The target was a bacterial lipoprotein.

Target sequence: MSRLLLTLVLSALLAGCHRATFEDSVLQKSDVKYRVGPLSNDVWERRGFDDNDLAFVERGDTGRIIATNATCRDHDDPSLQVLTKHLLMGFTERQDLGQRTFTLDDREALRSRYVAKLDGVPVSLELVVVKKDNCVFDFSYIAPVGAADARMADFESLFQGFRAERQR

Starting minibinder sequence: MSEEAERVLRAVRRDPGLRELLEELAEEAAASAEEPLSEEELIERAARRRLFAVRRVFGRPGDAVSLEEMVEFVREVLS

Structure prediction before any mutation:
């Protein structure tokens, strides 16, 4: 009796620990599955942050970070502009350097650029937001101010490879 | 209200431009409605959109904030 209960509890704990996967550039969690463009493991190290699906830190302590997130909760369908402004929570001295719309995975997406401060440190932000399949997808690239251009192509490769995928 | 929800809402209250953003949320809700919304309906819609943002940005700690708590928070800020 107790050995069966321990086996069942251990199995449930292992299943519970497998809450999200990222394999072959596809992220899967309980309510969403999506693909991103590849990043070089020679340049980027994946880190586990509690508030992101994916976070990649550039090797060599450069201060460049790429992150993604998908949120599939009830929302009252805010505009892409509002959804972008929400990502700036915690940043101060924000300067809006422009926005433009484009098509991503057959949906309207918004790409935005800011300079701001995070904990007093000046940073550049490049943000991409798209809505699809009742979910909001975010792609963010943070860099020291003036340092964003060096890895902008990596960020572009990542978000332009975005595809929302149906679970089979 | 839990301690975690209080900490999240304290951080939200310190966000620069909070009032302008909440007013923008209410304006978007009004513009998307097929019929005019009452003041209470506008507050509730702004709160739903803001709660989504809080949960999106804070992740699991944002789950501690209920819709009712967000409605009261938005009402207070906009008053």
């Amino acid at each position: 009796m107790s050995r069966l209960l321990l086996t069942l509890v251990l199995s449930a704990l292992l299943a519970g620990c497998h809450r999200a996967t990222f394999e072959d550039s596809v992220l899967q969690k309980s309510d969403v599955k999506y693909r991103v463009g590849p990043l070089s493991n020679d340049v980027w190290e994946r880190r586990g942050f509690d508030d992101n699906d994916l976070a990649f830190v550039e090797r060599g302590d450069t201060g460049r970070i790429i992150a993604t997130n998908a949120t599939c909760r009830d929302h009252d369908d805010p505009s892409l502009q509002v959804l972008t402004k929400h990502l700036l929570m915690g940043f101060t001295e924000r300067q809006d350097l422009g926005q433009r719309t484009f098509t991503l995975d057959d949906r309207e997406a918004l790409r935005s650029r800011y300079v701001a401060k995070l904990d007093g440190v000046p940073v550049s932000l490049e943000l991409v937001v798209v809505k699809k399949d009742n979910c909001v997808f975010d792609f963010s690239y943070i860099a020291p101010v003036g340092a964003a251009d060096a890895r902008m192509a990596d960020f572009e490769s990542l978000f332009q490879g975005f595809r929302a995928e149906r679970q089979r | 209200m839990s301690e975690e929800a209080e900490r999240v809402l304290r951080a939200v209250r310190r966000d620069p431009g909070l009032r302008e953003l909440l007013e923008e949320l209410a304006e978007e809700a009004a513009a998307s409605a097929e019929e005019p919304l009452s003041e209470e309906e506008l507050i509730e819609r702004a709160a739903r959109r803001r709660l989504f943002a809080v949960r999106r940005v804070f992740g699991r700690p944002g789950d501690a904030v209920s819709l009712e708590e967000m409605v009261e928070f938005v009402r207070e800020v906009l008053s």

All structures and changes in binding described here were predicted by computation, and none was measured at the bench.

## Arg50 to Met and Arg60 to Pro

The first mutant combined two binder edits, Arg50 to Met in helix 3 and Arg60 to Pro in helix 4, and predicted binding was stronger. The starting binder could not be placed reliably on the target. Now Met50 rested against target Met89, while Pro60 grazed target Asp50. This comparison could not divide the credit between the edits. Both entered the parent sequence, the best design so far, on which each new mutant was built.

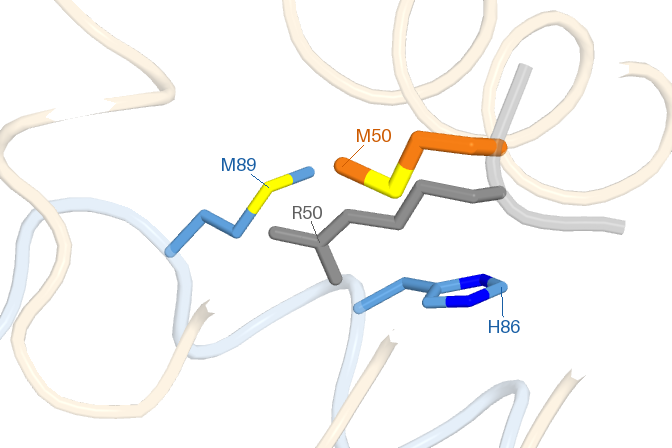
Arg50 to Met near target His86 and Met89, with the old side chain gray, the new one orange and target residues blue. In every panel, a dashed line is a polar contact in that particular model; the text goes by what most predictions agree on, which may be fewer bonds.

## Arg56 to Trp

Changing Arg56 to Trp in helix 3 made predicted binding much weaker. Arginine had formed a salt bridge with target Asp138, hydrogen-bonded to the backbone of target Leu83, and lain against Thr71, Leu83, Leu87 and Val136. With tryptophan, no dependable binding arrangement emerged. A rigid, neutral ring probably could not replace a flexible chain with a charged tip, and Arg56 stayed.

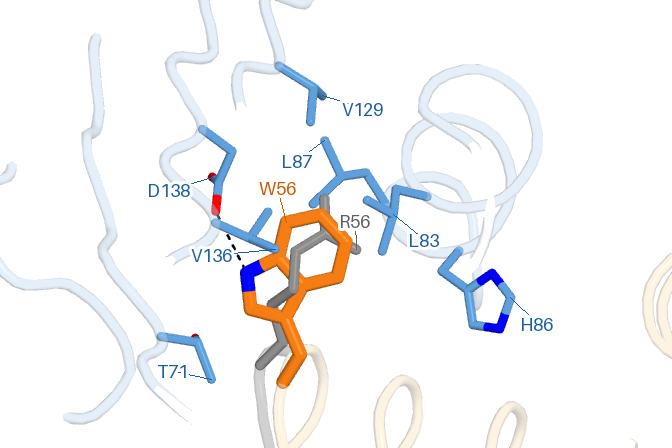
Arg56 to Trp among target Thr71, Leu83, Leu87, Val136 and Asp138.

## Leu21 to Phe

Leu21 to Phe, in helix 2, left predicted binding essentially unchanged. The larger side chain kept leucine's contact with target His86 and also reached Met89. Elsewhere, binder Glu24 gained a salt bridge to target Arg94, but binder Arg55 approached the similarly charged target Lys29. Gains and costs may have cancelled, and the parent sequence kept leucine.

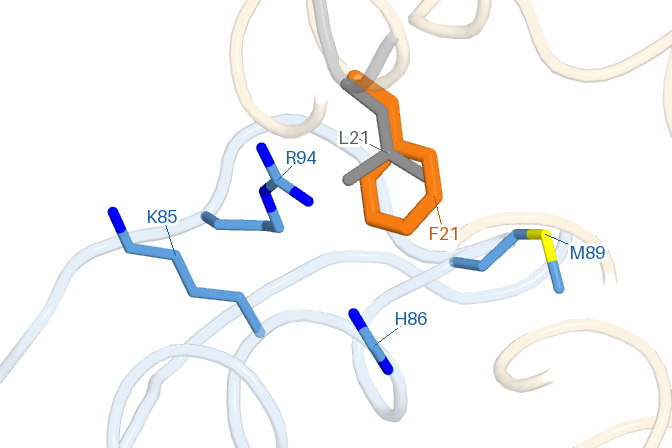
Leu21 to Phe near target His86 and Met89, with the old binder overlaid on the new pose.

## Arg55 to Glu

With Arg55 to Glu in helix 3, predicted binding was about the same. Arginine had sat beside target Arg73, positive against positive, and glutamate turned that pairing into a salt bridge. However, binder Arg56 lost its backbone hydrogen bond to target Asn69. Better charge matching brought no clear net benefit, so the edit was dropped.

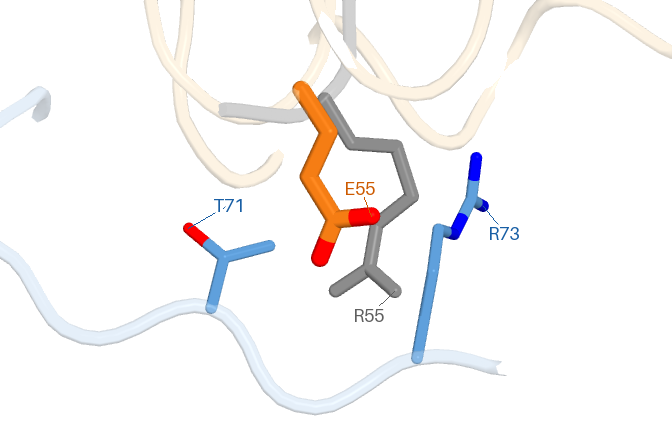
Arg55 to Glu beside target Thr71 and Arg73.

## Gly17 to Gln

The loop edit Gly17 to Gln gave stronger predicted binding. Glycine had only brushed target Arg94, whereas glutamine formed a hydrogen bond with it, plausibly because its amide had the reach to meet the arginine. Binder Leu25 also gained contact with target His86. Gln17 joined the parent sequence.

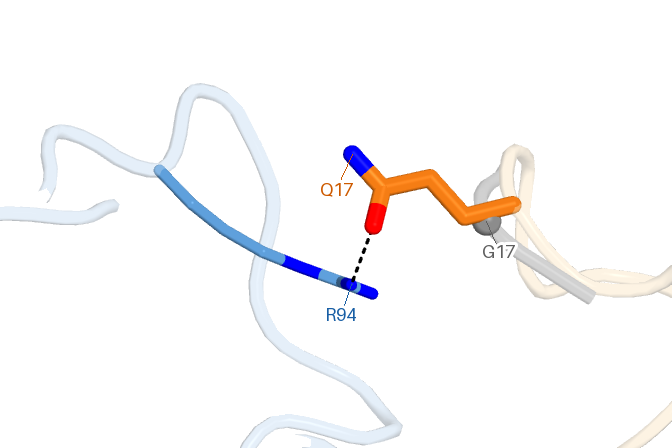
Gly17 to Gln beside target Arg94.

## Ala53 to Ile

After Ala53 to Ile in helix 3, predicted binding was far weaker. Both residues touched target His86, but the binder shifted, losing the salt bridge from its Asp15 to target Arg94 and the hydrogen bond from its Arg49 to the backbone of target Asp76. The branched side chain was probably too bulky for this close approach. Alanine was retained.

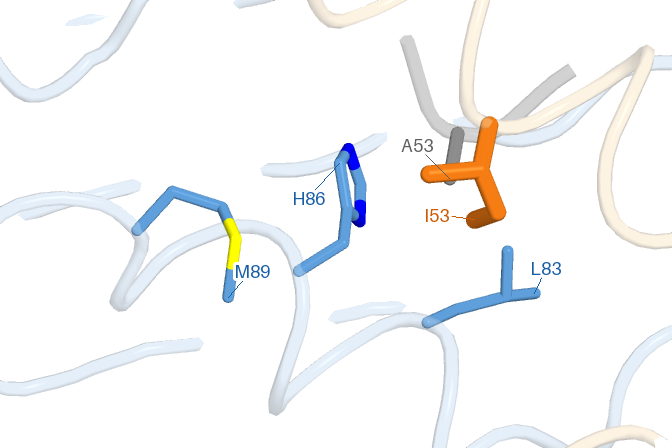
Ala53 to Ile near target Leu83, His86 and Met89.

## Pro60 to Arg

Pro60 to Arg restored the starting residue in helix 4, and predicted binding became weaker. Proline had made only glancing contact with target Asp50, and arginine merely skimmed Asp50 and His18, so the contacts did not explain the difference. The reversal did show that Pro60 was useful in its own right, perhaps by restricting the local backbone, and it was kept.

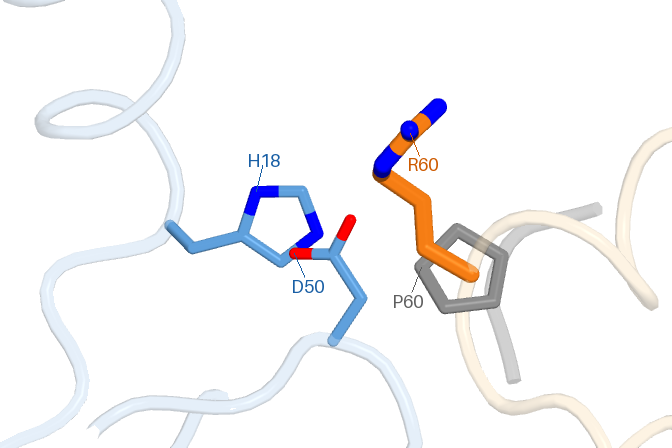
Pro60 to Arg near target His18 and Asp50.

## Glu24 to Gln and Glu28 to Pro

This mutant paired Glu24 to Gln with Glu28 to Pro in helix 2, and its predicted binding was much weaker. At position 24, a salt bridge to target Lys85 became a hydrogen bond. At position 28, hydrogen bonds to the side chain and backbone of target Ser79 disappeared, and both positions lost contact with target Val82. Proline may also have distorted the helix, but neither edit could be blamed alone, and neither was kept.

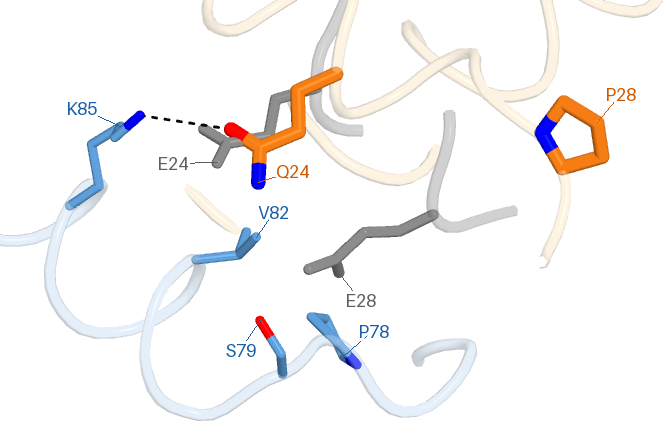
Glu24 to Gln and Glu28 to Pro near target Ser79, Val82 and Lys85.

## Phe52 to Ile

Phe52 to Ile, in helix 3, weakened predicted binding sharply. The aromatic ring had nestled among target Thr71, Arg73, His75, Leu83 and Val136, and the mutant could no longer be positioned with confidence. Hydrophobicity alone was apparently insufficient, since isoleucine lacks the ring's reach and flat face. The edit was discarded.

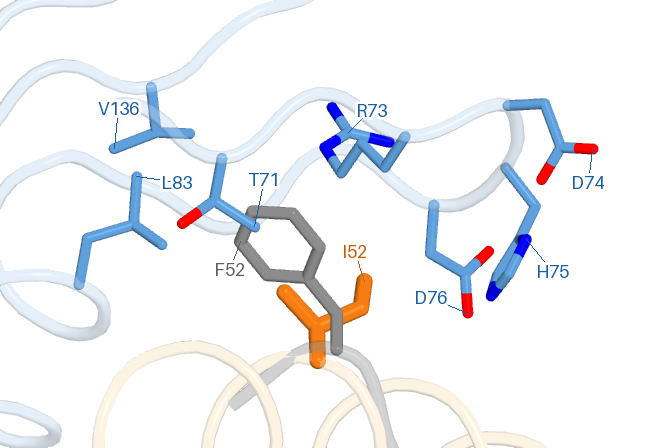
Phe52 to Ile among target Thr71, Arg73, His75, Leu83 and Val136.

## Phe52 to Ser

For Phe52 to Ser, predicted binding was again far weaker. The small polar side chain made no lasting contact with the target, and new contacts elsewhere, such as binder Val57 with target Leu87, did not compensate. Both replacements suggested that this site favored a large ring, and Phe52 remained.

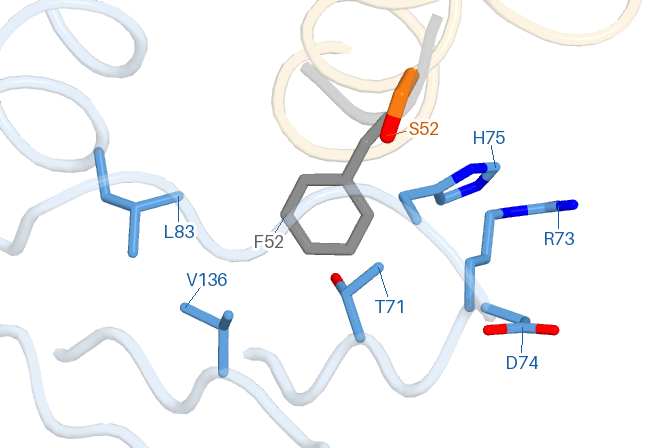
Phe52 to Ser among target Thr71, His75, Leu83 and Val136.

## Arg49 to Val

Arg49 to Val in helix 3 made little difference to predicted binding. Valine still lay against target Asp76 and Pro78, but gave up arginine's salt bridge and hydrogen bond to Asp76. Those bonds may have contributed little, or new contacts, such as binder Phe52 with target Asp74, may have offset their loss. The parent sequence kept Arg49.

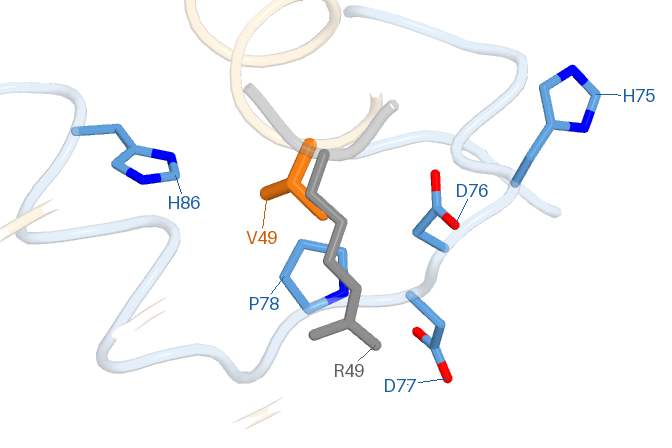
Arg49 to Val near target Asp76 and Pro78.

## Leu25 to Asp

Leu25 to Asp, in helix 2, made predicted binding much stronger. Leucine had leaned on target Val82 and His86, whereas aspartate hydrogen-bonded to His86. Contacts also appeared between binder Leu21 and target Met89, and between binder Val57 and target Leu87, although binder Asp63 lost a salt bridge to target Arg73. A short polar partner for the histidine may have let the neighboring surfaces fit more closely. Asp25 was carried forward.

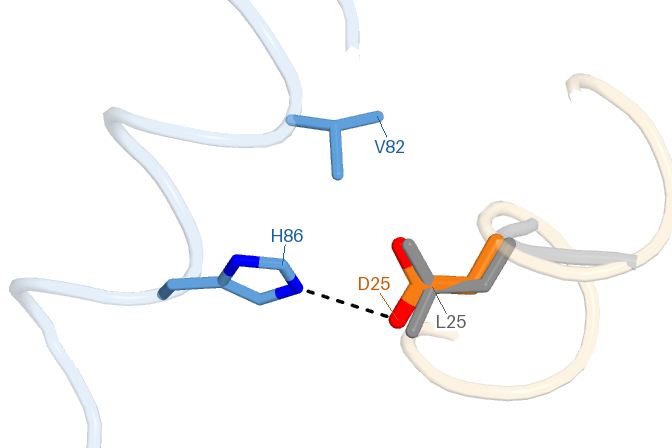
Leu25 to Asp beside target Val82 and His86.

## Glu28 to Leu

With Glu28 to Leu in helix 2, predicted binding was far weaker. Leucine could not reproduce the hydrogen bonds to target Ser79 and scarcely reached Val82. Because leucine suits helices, this result pointed to the lost contacts, which could also help explain the earlier proline mutant. Glutamate stayed.

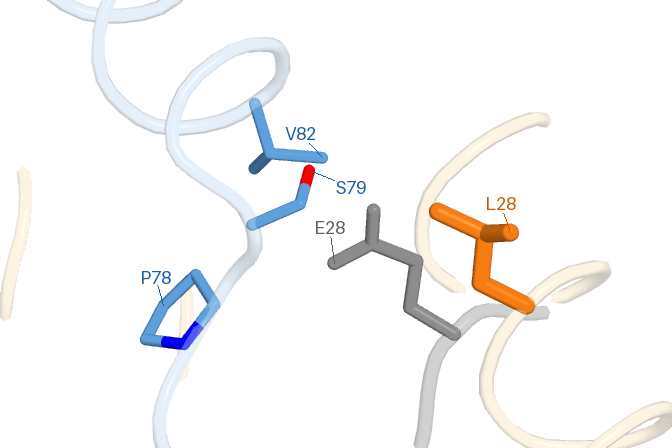
Glu28 to Leu near target Pro78, Ser79 and Val82.

## Glu24 to Asp and Met50 to Leu

Together, Glu24 to Asp in helix 2 and Met50 to Leu in helix 3 gave weaker predicted binding. The shorter aspartate preserved the salt bridge to target Lys85 but lost contact with Val82, while leucine still met target Met89. Either edit could have been responsible, and both were set aside.

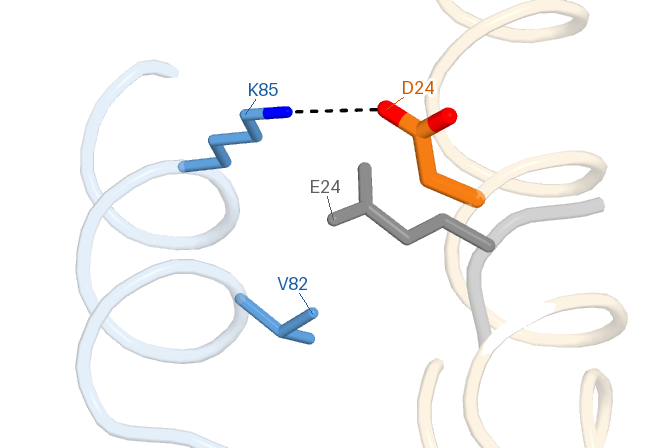
Glu24 to Asp beside target Val82 and Lys85.

## Met50 to Tyr

Met50 to Tyr left predicted binding much weaker. Tyrosine still touched target Met89, but binder Leu21 lost contact with target His86 and Met89, as did binder Arg56 with target Val136. The stiff ring probably disturbed a fit that flexible methionine allowed, and Met50 was retained.

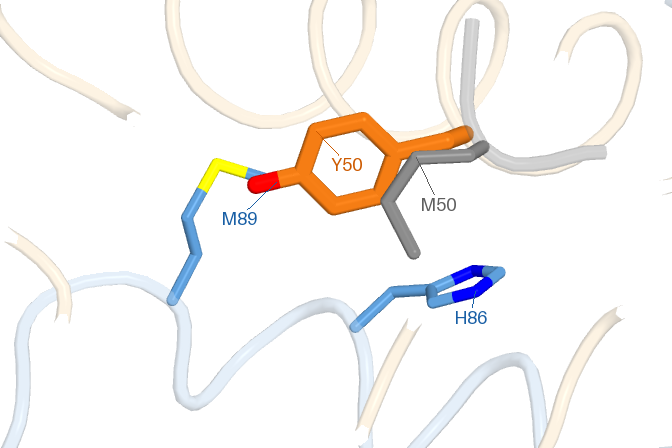
Met50 to Tyr near target His86 and Met89.

## The final design

The best design carried Gly17 to Gln, Leu25 to Asp, Arg50 to Met and Arg60 to Pro. Its interface was confidently modelled, and its predicted binding was much stronger than that of the starting binder.

Final sequence: MSEEAERVLRAVRRDPQLRELLEEDAEEAAASAEEPLSEEELIERAARRMLFAVRRVFGPPGDAVSLEEMVEFVREVLS

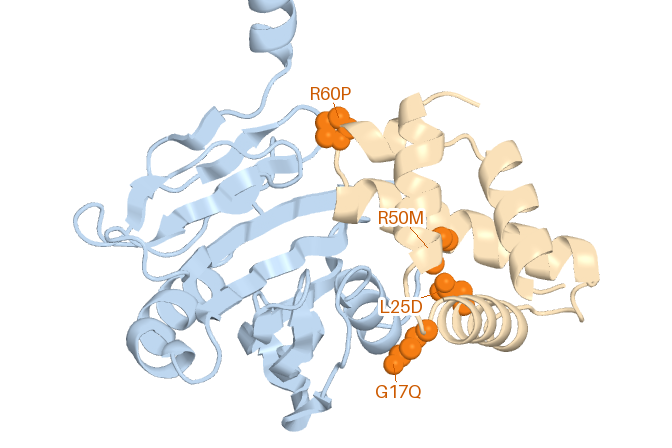
The final complex, with the target pale blue, the binder pale orange and side chains that differ from the start as orange spheres.

## What the target favored

On binder helix 3, the predictions favored an aromatic ring at 52, a small residue at 53 against target His86, and arginine at 56 to pair with target Asp138. Methionine at 50 suited target Met89. On helix 2, they favored acidic side chains: aspartate at 25 for target His86, glutamate at 28 for target Ser79 and, less certainly, glutamate at 24 for target Lys85. Binder Gln17, bonding to target Arg94, and binder Pro60 added support.

The predictions argued against bulkier side chains at 50, 53 and 56, smaller ones at 52, and the loss of hydrogen bonding at 28. Positions 21, 49 and 55 tolerated the edits tried, even when a salt bridge was made or broken.